A single tryptophan sits among the charged and nonpolar residues of this site, a patch of helices and loops on a Fido domain-containing protein from Streptomyces. The binder is an antibody Fv, numbered sequentially along each chain.

Target: MFGAELYPTLHDKAAALLHSVARNHALIDGNKRTAWLAMRVFLRFNGAGADTAPPPVSVAGPFVEEVAQDLLDVPAIAKRLSDWFPLP

Starting design: VH: EVQLLESGGGLVQPGGSLRLSCAASGFTFSNYEMAWVRQAPGKGLEWVSRISRDDLGKHYADSVKGRFTISRDNSKNTLYLQMNSLRAEDTAVYYCAGIGYSSGNEDDFFWSSRMNHWGQGTLVTVSS VL: DIQMTQSPSSLSASVGDRVTITCRASQSINSNLAWYQQKPGKAPKLLIYKASNLHTGVPSRFSGSGSGTEFSLTISGLQPDDFATYYCQQNVNKYLTFGQGTKVEIK

Folding the sequences together gives this model.
Amino acid sequence: MFGAELYPTLHDKAAALLHSVARNHALIDGNKRTAWLAMRVFLRFNGAGADTAPPPVSVAGPFVEEVAQDLLDVPAIAKRLSDWFPLP
Amino acid sequence: EVQLLESGGGLVQPGGSLRLSCAASGFTFSNYEMAWVRQAPGKGLEWVSRISRDDLGKHYADSVKGRFTISRDNSKNTLYLQMNSLRAEDTAVYYCAGIGYSSGNEDDFFWSSRMNHWGQGTLVTVSS
Amino acid sequence: DIQMTQSPSSLSASVGDRVTITCRASQSINSNLAWYQQKPGKAPKLLIYKASNLHTGVPSRFSGSGSGTEFSLTISGLQPDDFATYYCQQNVNKYLTFGQGTKVEIK
Repeated sequence: MFGAELYPTLHDKAAALLHSVARNHALIDGNKRTAWLAMRVFLRFNGAGADTAPPPVSVAGPFVEEVAQDLLDVPAIAKRLSDWFPLP
Repeated sequence: EVQLLESGGGLVQPGGSLRLSCAASGFTFSNYEMAWVRQAPGKGLEWVSRISRDDLGKHYADSVKGRFTISRDNSKNTLYLQMNSLRAEDTAVYYCAGIGYSSGNEDDFFWSSRMNHWGQGTLVTVSS
Repeated sequence: DIQMTQSPSSLSASVGDRVTITCRASQSINSNLAWYQQKPGKAPKLLIYKASNLHTGVPSRFSGSGSGTEFSLTISGLQPDDFATYYCQQNVNKYLTFGQGTKVEIK
């Protein structure tokens, strides 16, 4: 059934945040940028990606669009985020 | 030169199975989402299925869900469609399409998807 | 699910005419709409993405407009090469729904 384990890792939590905000149609033209920035702030505040450059916009833009279209589930999003923003 | 070449179409009895293949060249296959689109004789275009670049996301039209399986092999630059429990209404030309992303302006978050690469199609006929 | 409805289903026009095809979405898709052209026996090809952006190599006589639920494809100065069937497609979600098509025939 459903348990207490929703988003166990930091990157799962960041992925859930990105997924939720990017797909919220109430934030019309700003949803994708807001989702990406909120996710990055969350990860940065928690120490992930401190020593790495973020991906360029030509990589981040299409990725956020994939999320907005509901093409990737939370585990898939988390995998990508962990590659770009690793914990020290 | 971008090329998508479908194969595996043919005549099959209702309830039968076919496996379609789409060989890709002239672009970086692993950077593209892929899709199958079909067109029944004399009818319009119908999206059938799509698969993410890393095959972690697979999605189907309601009309084929549970019967069709999309897959890809990025090492072979090939897209597949396994079609089971075929019905007469599945009779169509099946197109392989590449889904790319483009920004229409300088804002880095106004990216849009579109089917910018198409194959010439393979005919599937399901005849009782 | 989002339904896409095109009008008209067909039209007859002469070389040099200006024609407009419309596409209506059953709910807002913002600007997530593409237009495709298909000639008999050929694969479709992309004309317009993001409602109004011309795909590389598409003649400037093609233009797209609209947002939300109402969209148009306009061909200014029809050429013989433009007699084809045109499809709109929403790409706001995973379902990639096409309109039913509009056939443009020579008068």

The structures are computed, and every verdict on binding comes from a prediction rather than a measurement. Each step is compared with the template, the best design up to that point.

## Step 1: Heavy-chain 111 and 116

Heavy-chain W111->Y and N116->D are predicted to leave affinity about the same, so the template stays. The smaller ring keeps tryptophan's contacts with target G61 and P62 but gives up S58, while heavy-chain F109 picks up target V57. Position 116 has no lasting target contact in either form.

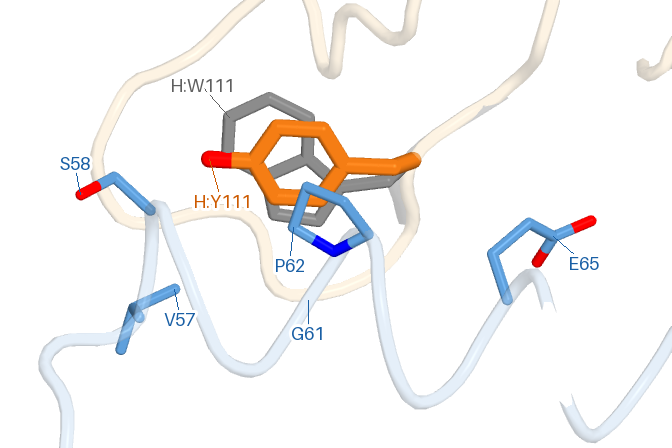
Heavy-chain W111->Y near target S58, G61 and P62, with the old side chain gray, the new one orange and target residues blue. Each close-up shows one of several predicted models, with close polar atoms joined by dashes; the description keeps to bonds found in a majority of the models.

## Step 2: Heavy-chain 101 and 110

With heavy-chain Y101->H and F110->W, expected affinity hardly moves, and neither is kept. Histidine retains target P62 and E65 but loses E66. Tryptophan lies against target K32 and R33 instead of D29, and heavy-chain F109 loses target G61 and V64. Gains and losses may cancel.

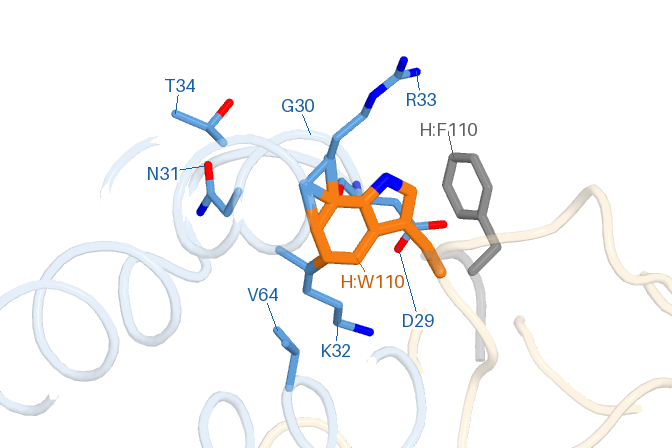
Heavy-chain F110->W beside target D29, K32 and R33.

## Step 3: Heavy-chain 53 and light-chain 93

Heavy-chain R53->E with light-chain N93->G is expected to reduce affinity sharply, and both are dropped. The variant cannot be placed reliably on the target. R53 forms a salt bridge with target E66, so a glutamate would plausibly turn attraction into repulsion. N93 only grazes target Q69, though glycine could also loosen its loop.

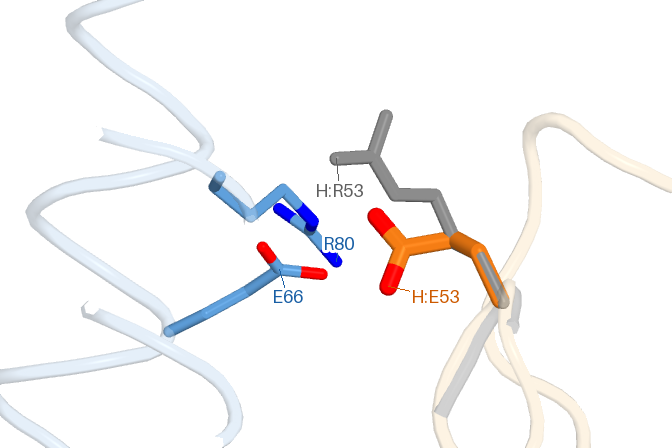
Heavy-chain R53->E near target E66 and R80, with the variant overlaid on the earlier pose.

## Step 4: Heavy-chain 109 and light-chain 32

Predicted binding is essentially unchanged by heavy-chain F109->W and light-chain N32->D, and the template stands. Tryptophan fills much the same spot as phenylalanine, against target R33, W36, G61 and V64, trading K32 for V57 and A60. Any benefit may be offset by the new aspartate's closeness to target E65 and the loss of heavy-chain D107's salt bridge to target R33.

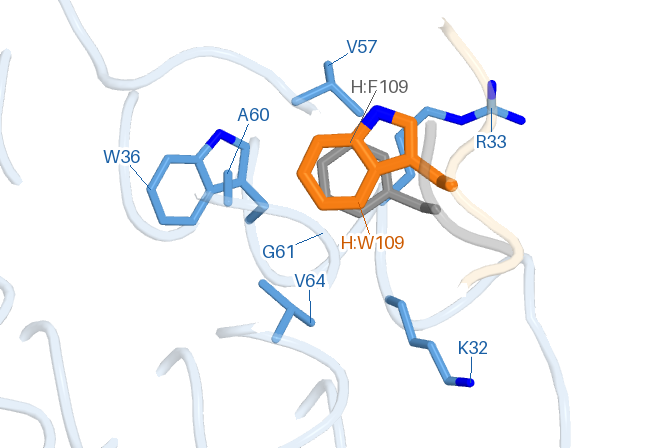
Heavy-chain F109->W among target R33, W36, V57 and V64.

## Step 5: Heavy-chain 33 and light-chain 91

The design with heavy-chain E33->V and light-chain N91->D is predicted to bind more tightly and becomes the template. E33, in CDR-H1, holds a negative charge near target E66, whereas valine rests against E66 and L71. Heavy-chain R53 also gains a backbone hydrogen bond with target E66 and contact with P62. Relief of repulsion is the likelier cause, since position 91 loses its backbone hydrogen bond to target Q69, but the mutations are not tested separately.

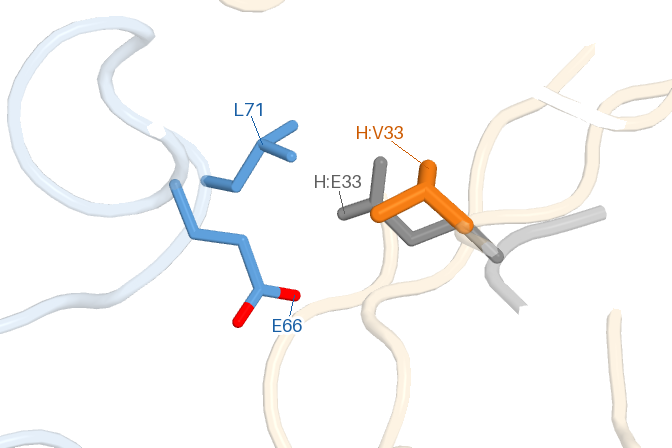
Heavy-chain E33->V beside target E66 and L71.

## Step 6: Heavy-chain 50 and 53

Heavy-chain R50->G and R53->Y give a design predicted to bind far more weakly, and it is set aside. No dependable pose emerges. Glycine has no side chain to cover target L71 as R50 does, and tyrosine cannot replace R53's salt bridge to target E66. Either loss could be responsible.

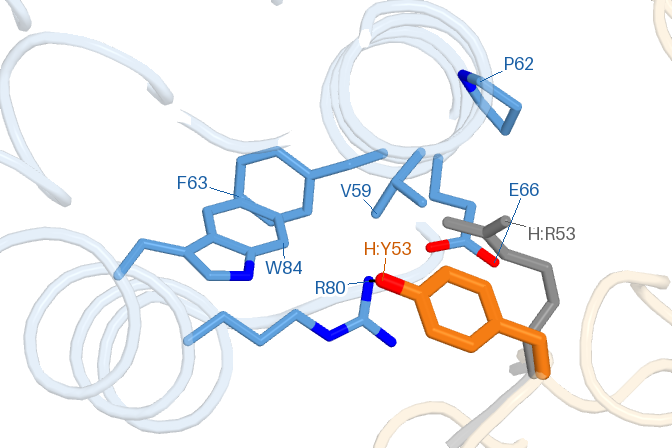
Heavy-chain R53->Y near target P62, E66 and R80.

## Step 7: Heavy-chain 52 and 112

For heavy-chain S52->H with S112->K, expected affinity falls steeply, so the template is retained. Histidine turns serine's faint contacts with target E66 and L72 into close ones, including a hydrogen bond to E66. However, heavy-chain V33 loses target E66, and heavy-chain R53 loses target P62 and its backbone bond with E66, which suggests crowding. Position 112 skims target E65 either way. The contacts do not fully explain so large a drop.

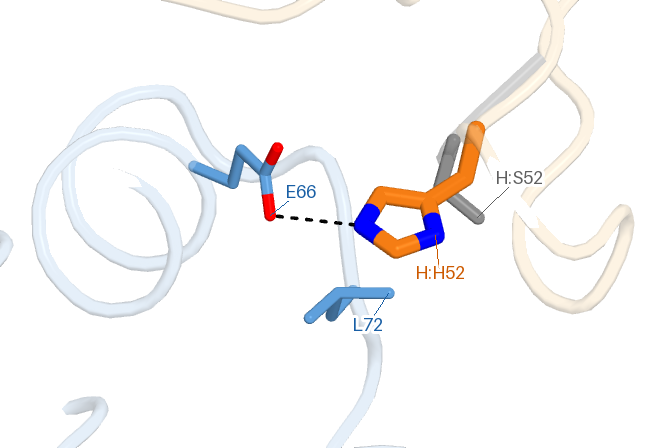
Heavy-chain S52->H next to target E66 and L72.

## Step 8: Heavy-chain 110 and light-chain 91

Heavy-chain F110->T and light-chain D91->Q make little difference to predicted affinity and are not adopted. Threonine gives up phenylalanine's contacts with target D29 and G30, while position 91 remains at the fringe of target Q69. The ring at 110 appears dispensable here.

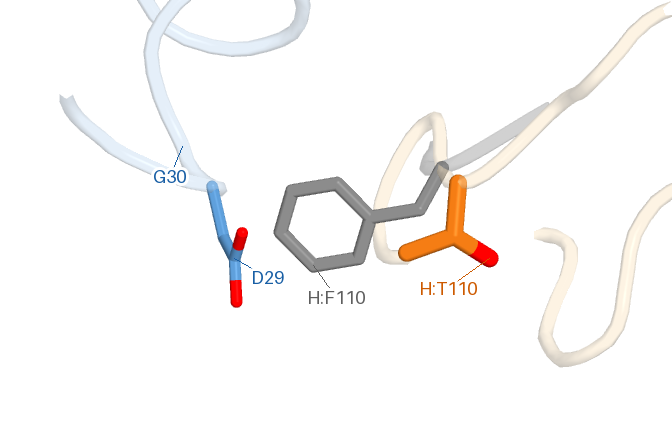
Heavy-chain F110->T by target D29 and G30.

## Step 9: Heavy-chain 50 and 110

Pairing heavy-chain R50->L with F110->T is expected to enhance affinity, and both enter the template. Leucine, like arginine, lies against target L71, but offers that nonpolar side chain an uncharged partner. Threonine just brushes target D29, and light-chain D91 regains the backbone bond to target Q69. Since F110->T brings no gain in step 8, leucine is the more probable contributor.

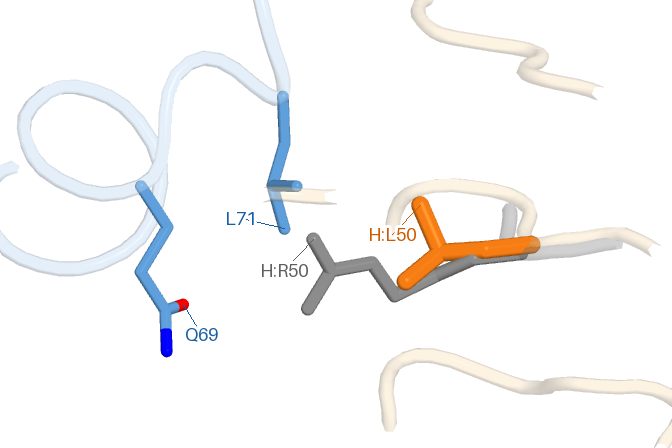
Heavy-chain R50->L near target Q69 and L71.

## Step 10: Heavy-chain 54 and 57

Heavy-chain D54->N and G57->I are predicted to weaken binding greatly and are discarded. The model finds no convincing placement. Asparagine lacks the charge for D54's salt bridge to target R80. Isoleucine adds bulk where glycine lies lightly against target L71 and L72, and may clash or distort CDR-H2.

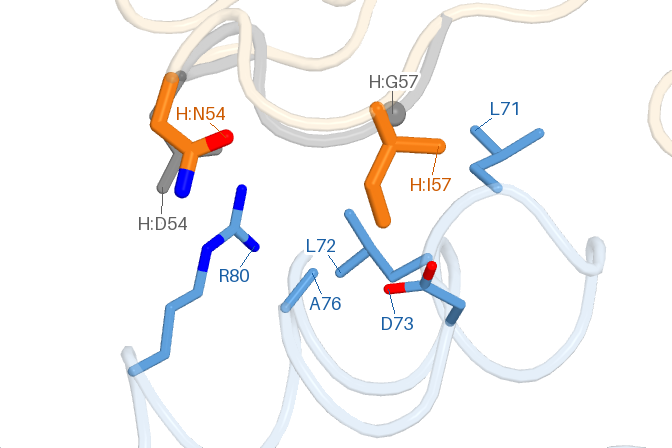
Heavy-chain G57->I and D54->N near target L71, L72 and R80, with the variant overlaid on the earlier pose.

## Step 11: Heavy-chain 108 and light-chain 92

After heavy-chain D108->N and light-chain V92->F, the design is predicted to bind about as well as the template, which remains. Asparagine, like aspartate, scarcely reaches target R33. Phenylalanine makes firmer contact with target H25 than valine does, but light-chain K50 loses a salt bridge to target D29.

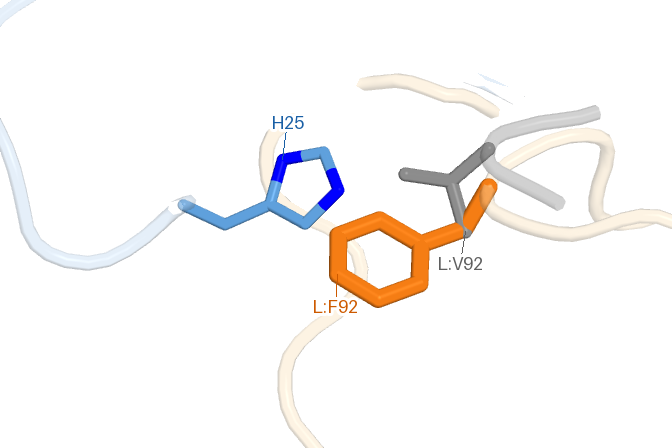
Light-chain V92->F beside target H25.

## Step 12: Heavy-chain 108 and 112

Heavy-chain D108->N, now with S112->D, is expected to raise affinity, and this design takes over as the template. Position 108 goes from grazing target R33 to contacting N31 and forming backbone-to-backbone hydrogen bonds with K32 and R33. Light-chain N30 gains target L27, and light-chain V92 bonds through the backbone to target R23. D112 loses serine's faint contact with target E65, so it may act indirectly by reshaping CDR-H3. N108 makes none of these bonds in step 11, suggesting that context matters.

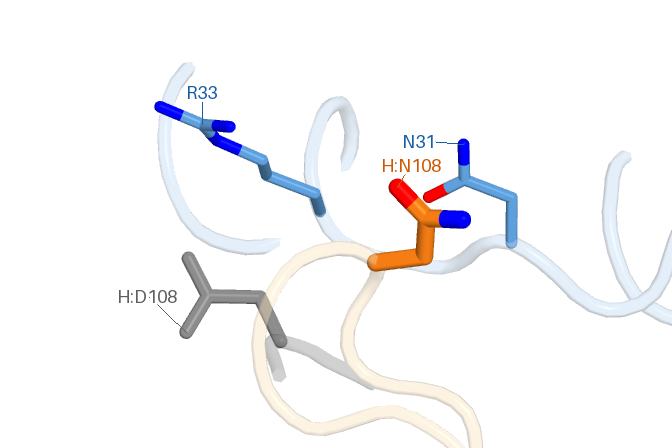
Heavy-chain D108->N near target N31 and R33, with the old binder overlaid on the new pose.

## Step 13: Heavy-chain 110 and 111

Expected affinity drops with heavy-chain T110->F and W111->Y, and neither is carried forward. Phenylalanine contacts target D29 and G30 but cannot make threonine's hydrogen bond to the G30 backbone. Tyrosine keeps target V57, G61 and P62 while losing S58 and E65. W111->Y is tolerated in step 1, so the cost may lie at 110 or depend on the altered loop.

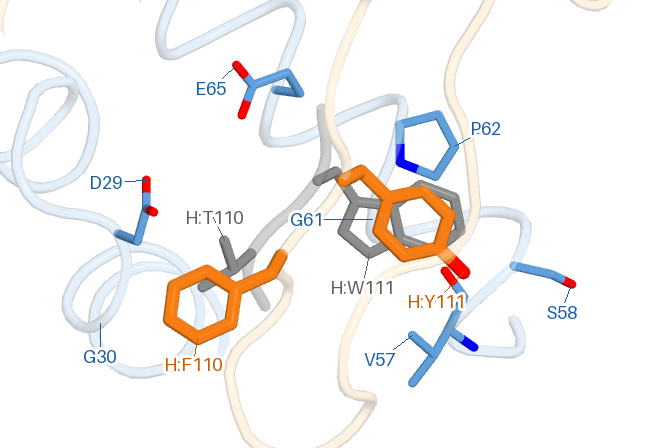
Heavy-chain W111->Y and T110->F near target D29, G30, S58, P62 and E65.

## Step 14: Heavy-chain 59 and light-chain 30

The variant with heavy-chain H59->L and light-chain N30->Y is predicted to bind more weakly, leaving the template in place. Leucine still touches target L71 but cannot bond to its backbone as histidine does. Tyrosine reaches target H25 at the expense of asparagine's contact with L27 and hydrogen bond to the A26 backbone. The lost bonds plausibly explain the decline.

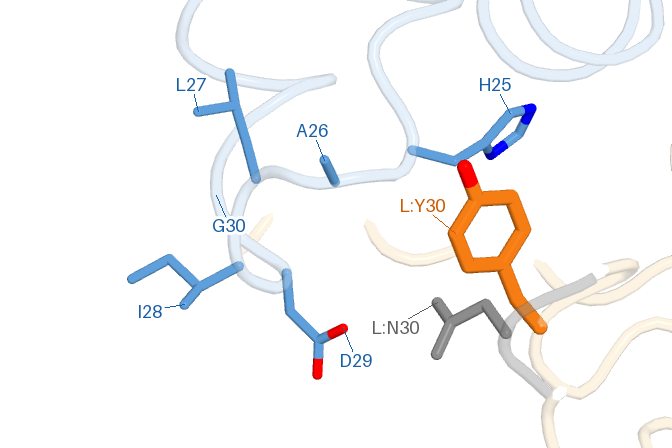
Light-chain N30->Y beside target H25, A26 and L27.

## Step 15: Heavy-chain 33 and 108

Heavy-chain V33->N with N108->D is expected to reduce affinity, so both are rejected. Asparagine at 33 hydrogen-bonds to target E66 but lacks valine's contact with L71, and heavy-chain R53 loses its backbone bond with target E66. Aspartate at 108 loses target N31 and the backbone bonds with K32 and R33. Either mutation could account for the result.

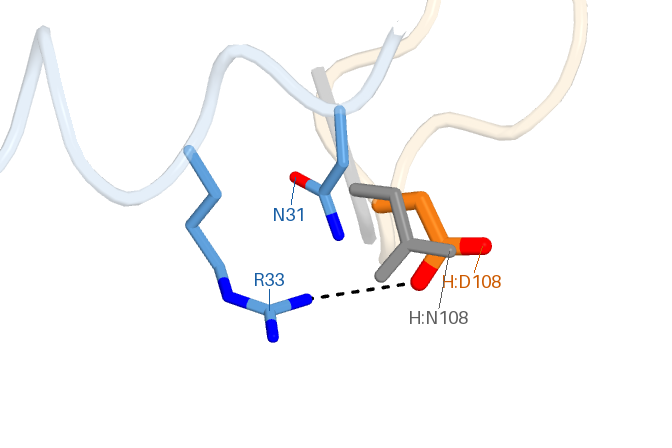
Heavy-chain N108->D near target N31 and R33.

## The resulting design

The best design comes from step 12 and is predicted to bind far more tightly than the start, with a confidently modelled interface. It carries heavy-chain E33->V, R50->L, D108->N, F110->T and S112->D, plus light-chain N91->D.

Final design: VH: EVQLLESGGGLVQPGGSLRLSCAASGFTFSNYVMAWVRQAPGKGLEWVSLISRDDLGKHYADSVKGRFTISRDNSKNTLYLQMNSLRAEDTAVYYCAGIGYSSGNEDNFTWDSRMNHWGQGTLVTVSS VL: DIQMTQSPSSLSASVGDRVTITCRASQSINSNLAWYQQKPGKAPKLLIYKASNLHTGVPSRFSGSGSGTEFSLTISGLQPDDFATYYCQQDVNKYLTFGQGTKVEIK

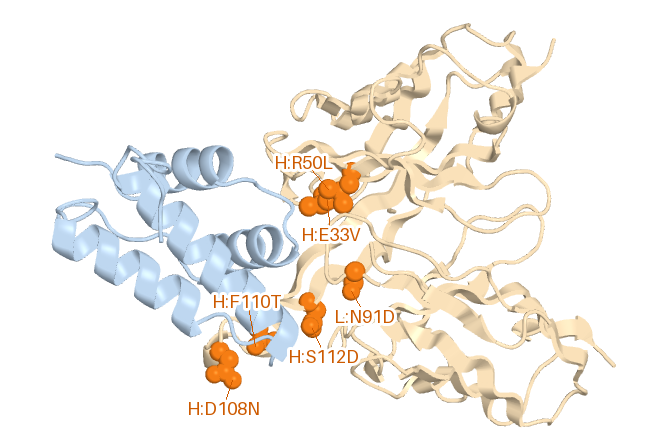
The whole final complex, with the target pale blue, the binder pale orange and side chains that differ from the start as orange spheres.

## What the target wants

Because the mutations come in pairs, single-position preferences are inferences. The predictions favor nonpolar heavy-chain V33 and L50 against target L71, beside salt bridges from heavy-chain R53 to target E66 and heavy-chain D54 to target R80. In CDR-H3, they favor aromatic rings at 109, against target W36 and V64, and at 101 and 111, around target P62.

Polar residues suit the target's exposed backbone: heavy-chain N108 (accompanied by D112) at target K32 and R33, heavy-chain T110 at target G30, heavy-chain H59 at target L71, and light-chain N30 at target A26. Heavy-chain S113 and light-chain D91 and K94 hold target Q69, with K94 also bridging to target D70.

The predictions argue against negative charge near target E66, removing the charges at heavy-chain 53 or 54, adding bulk at heavy-chain 52 or 57, and trading hydrogen bonds to the target backbone for packing alone.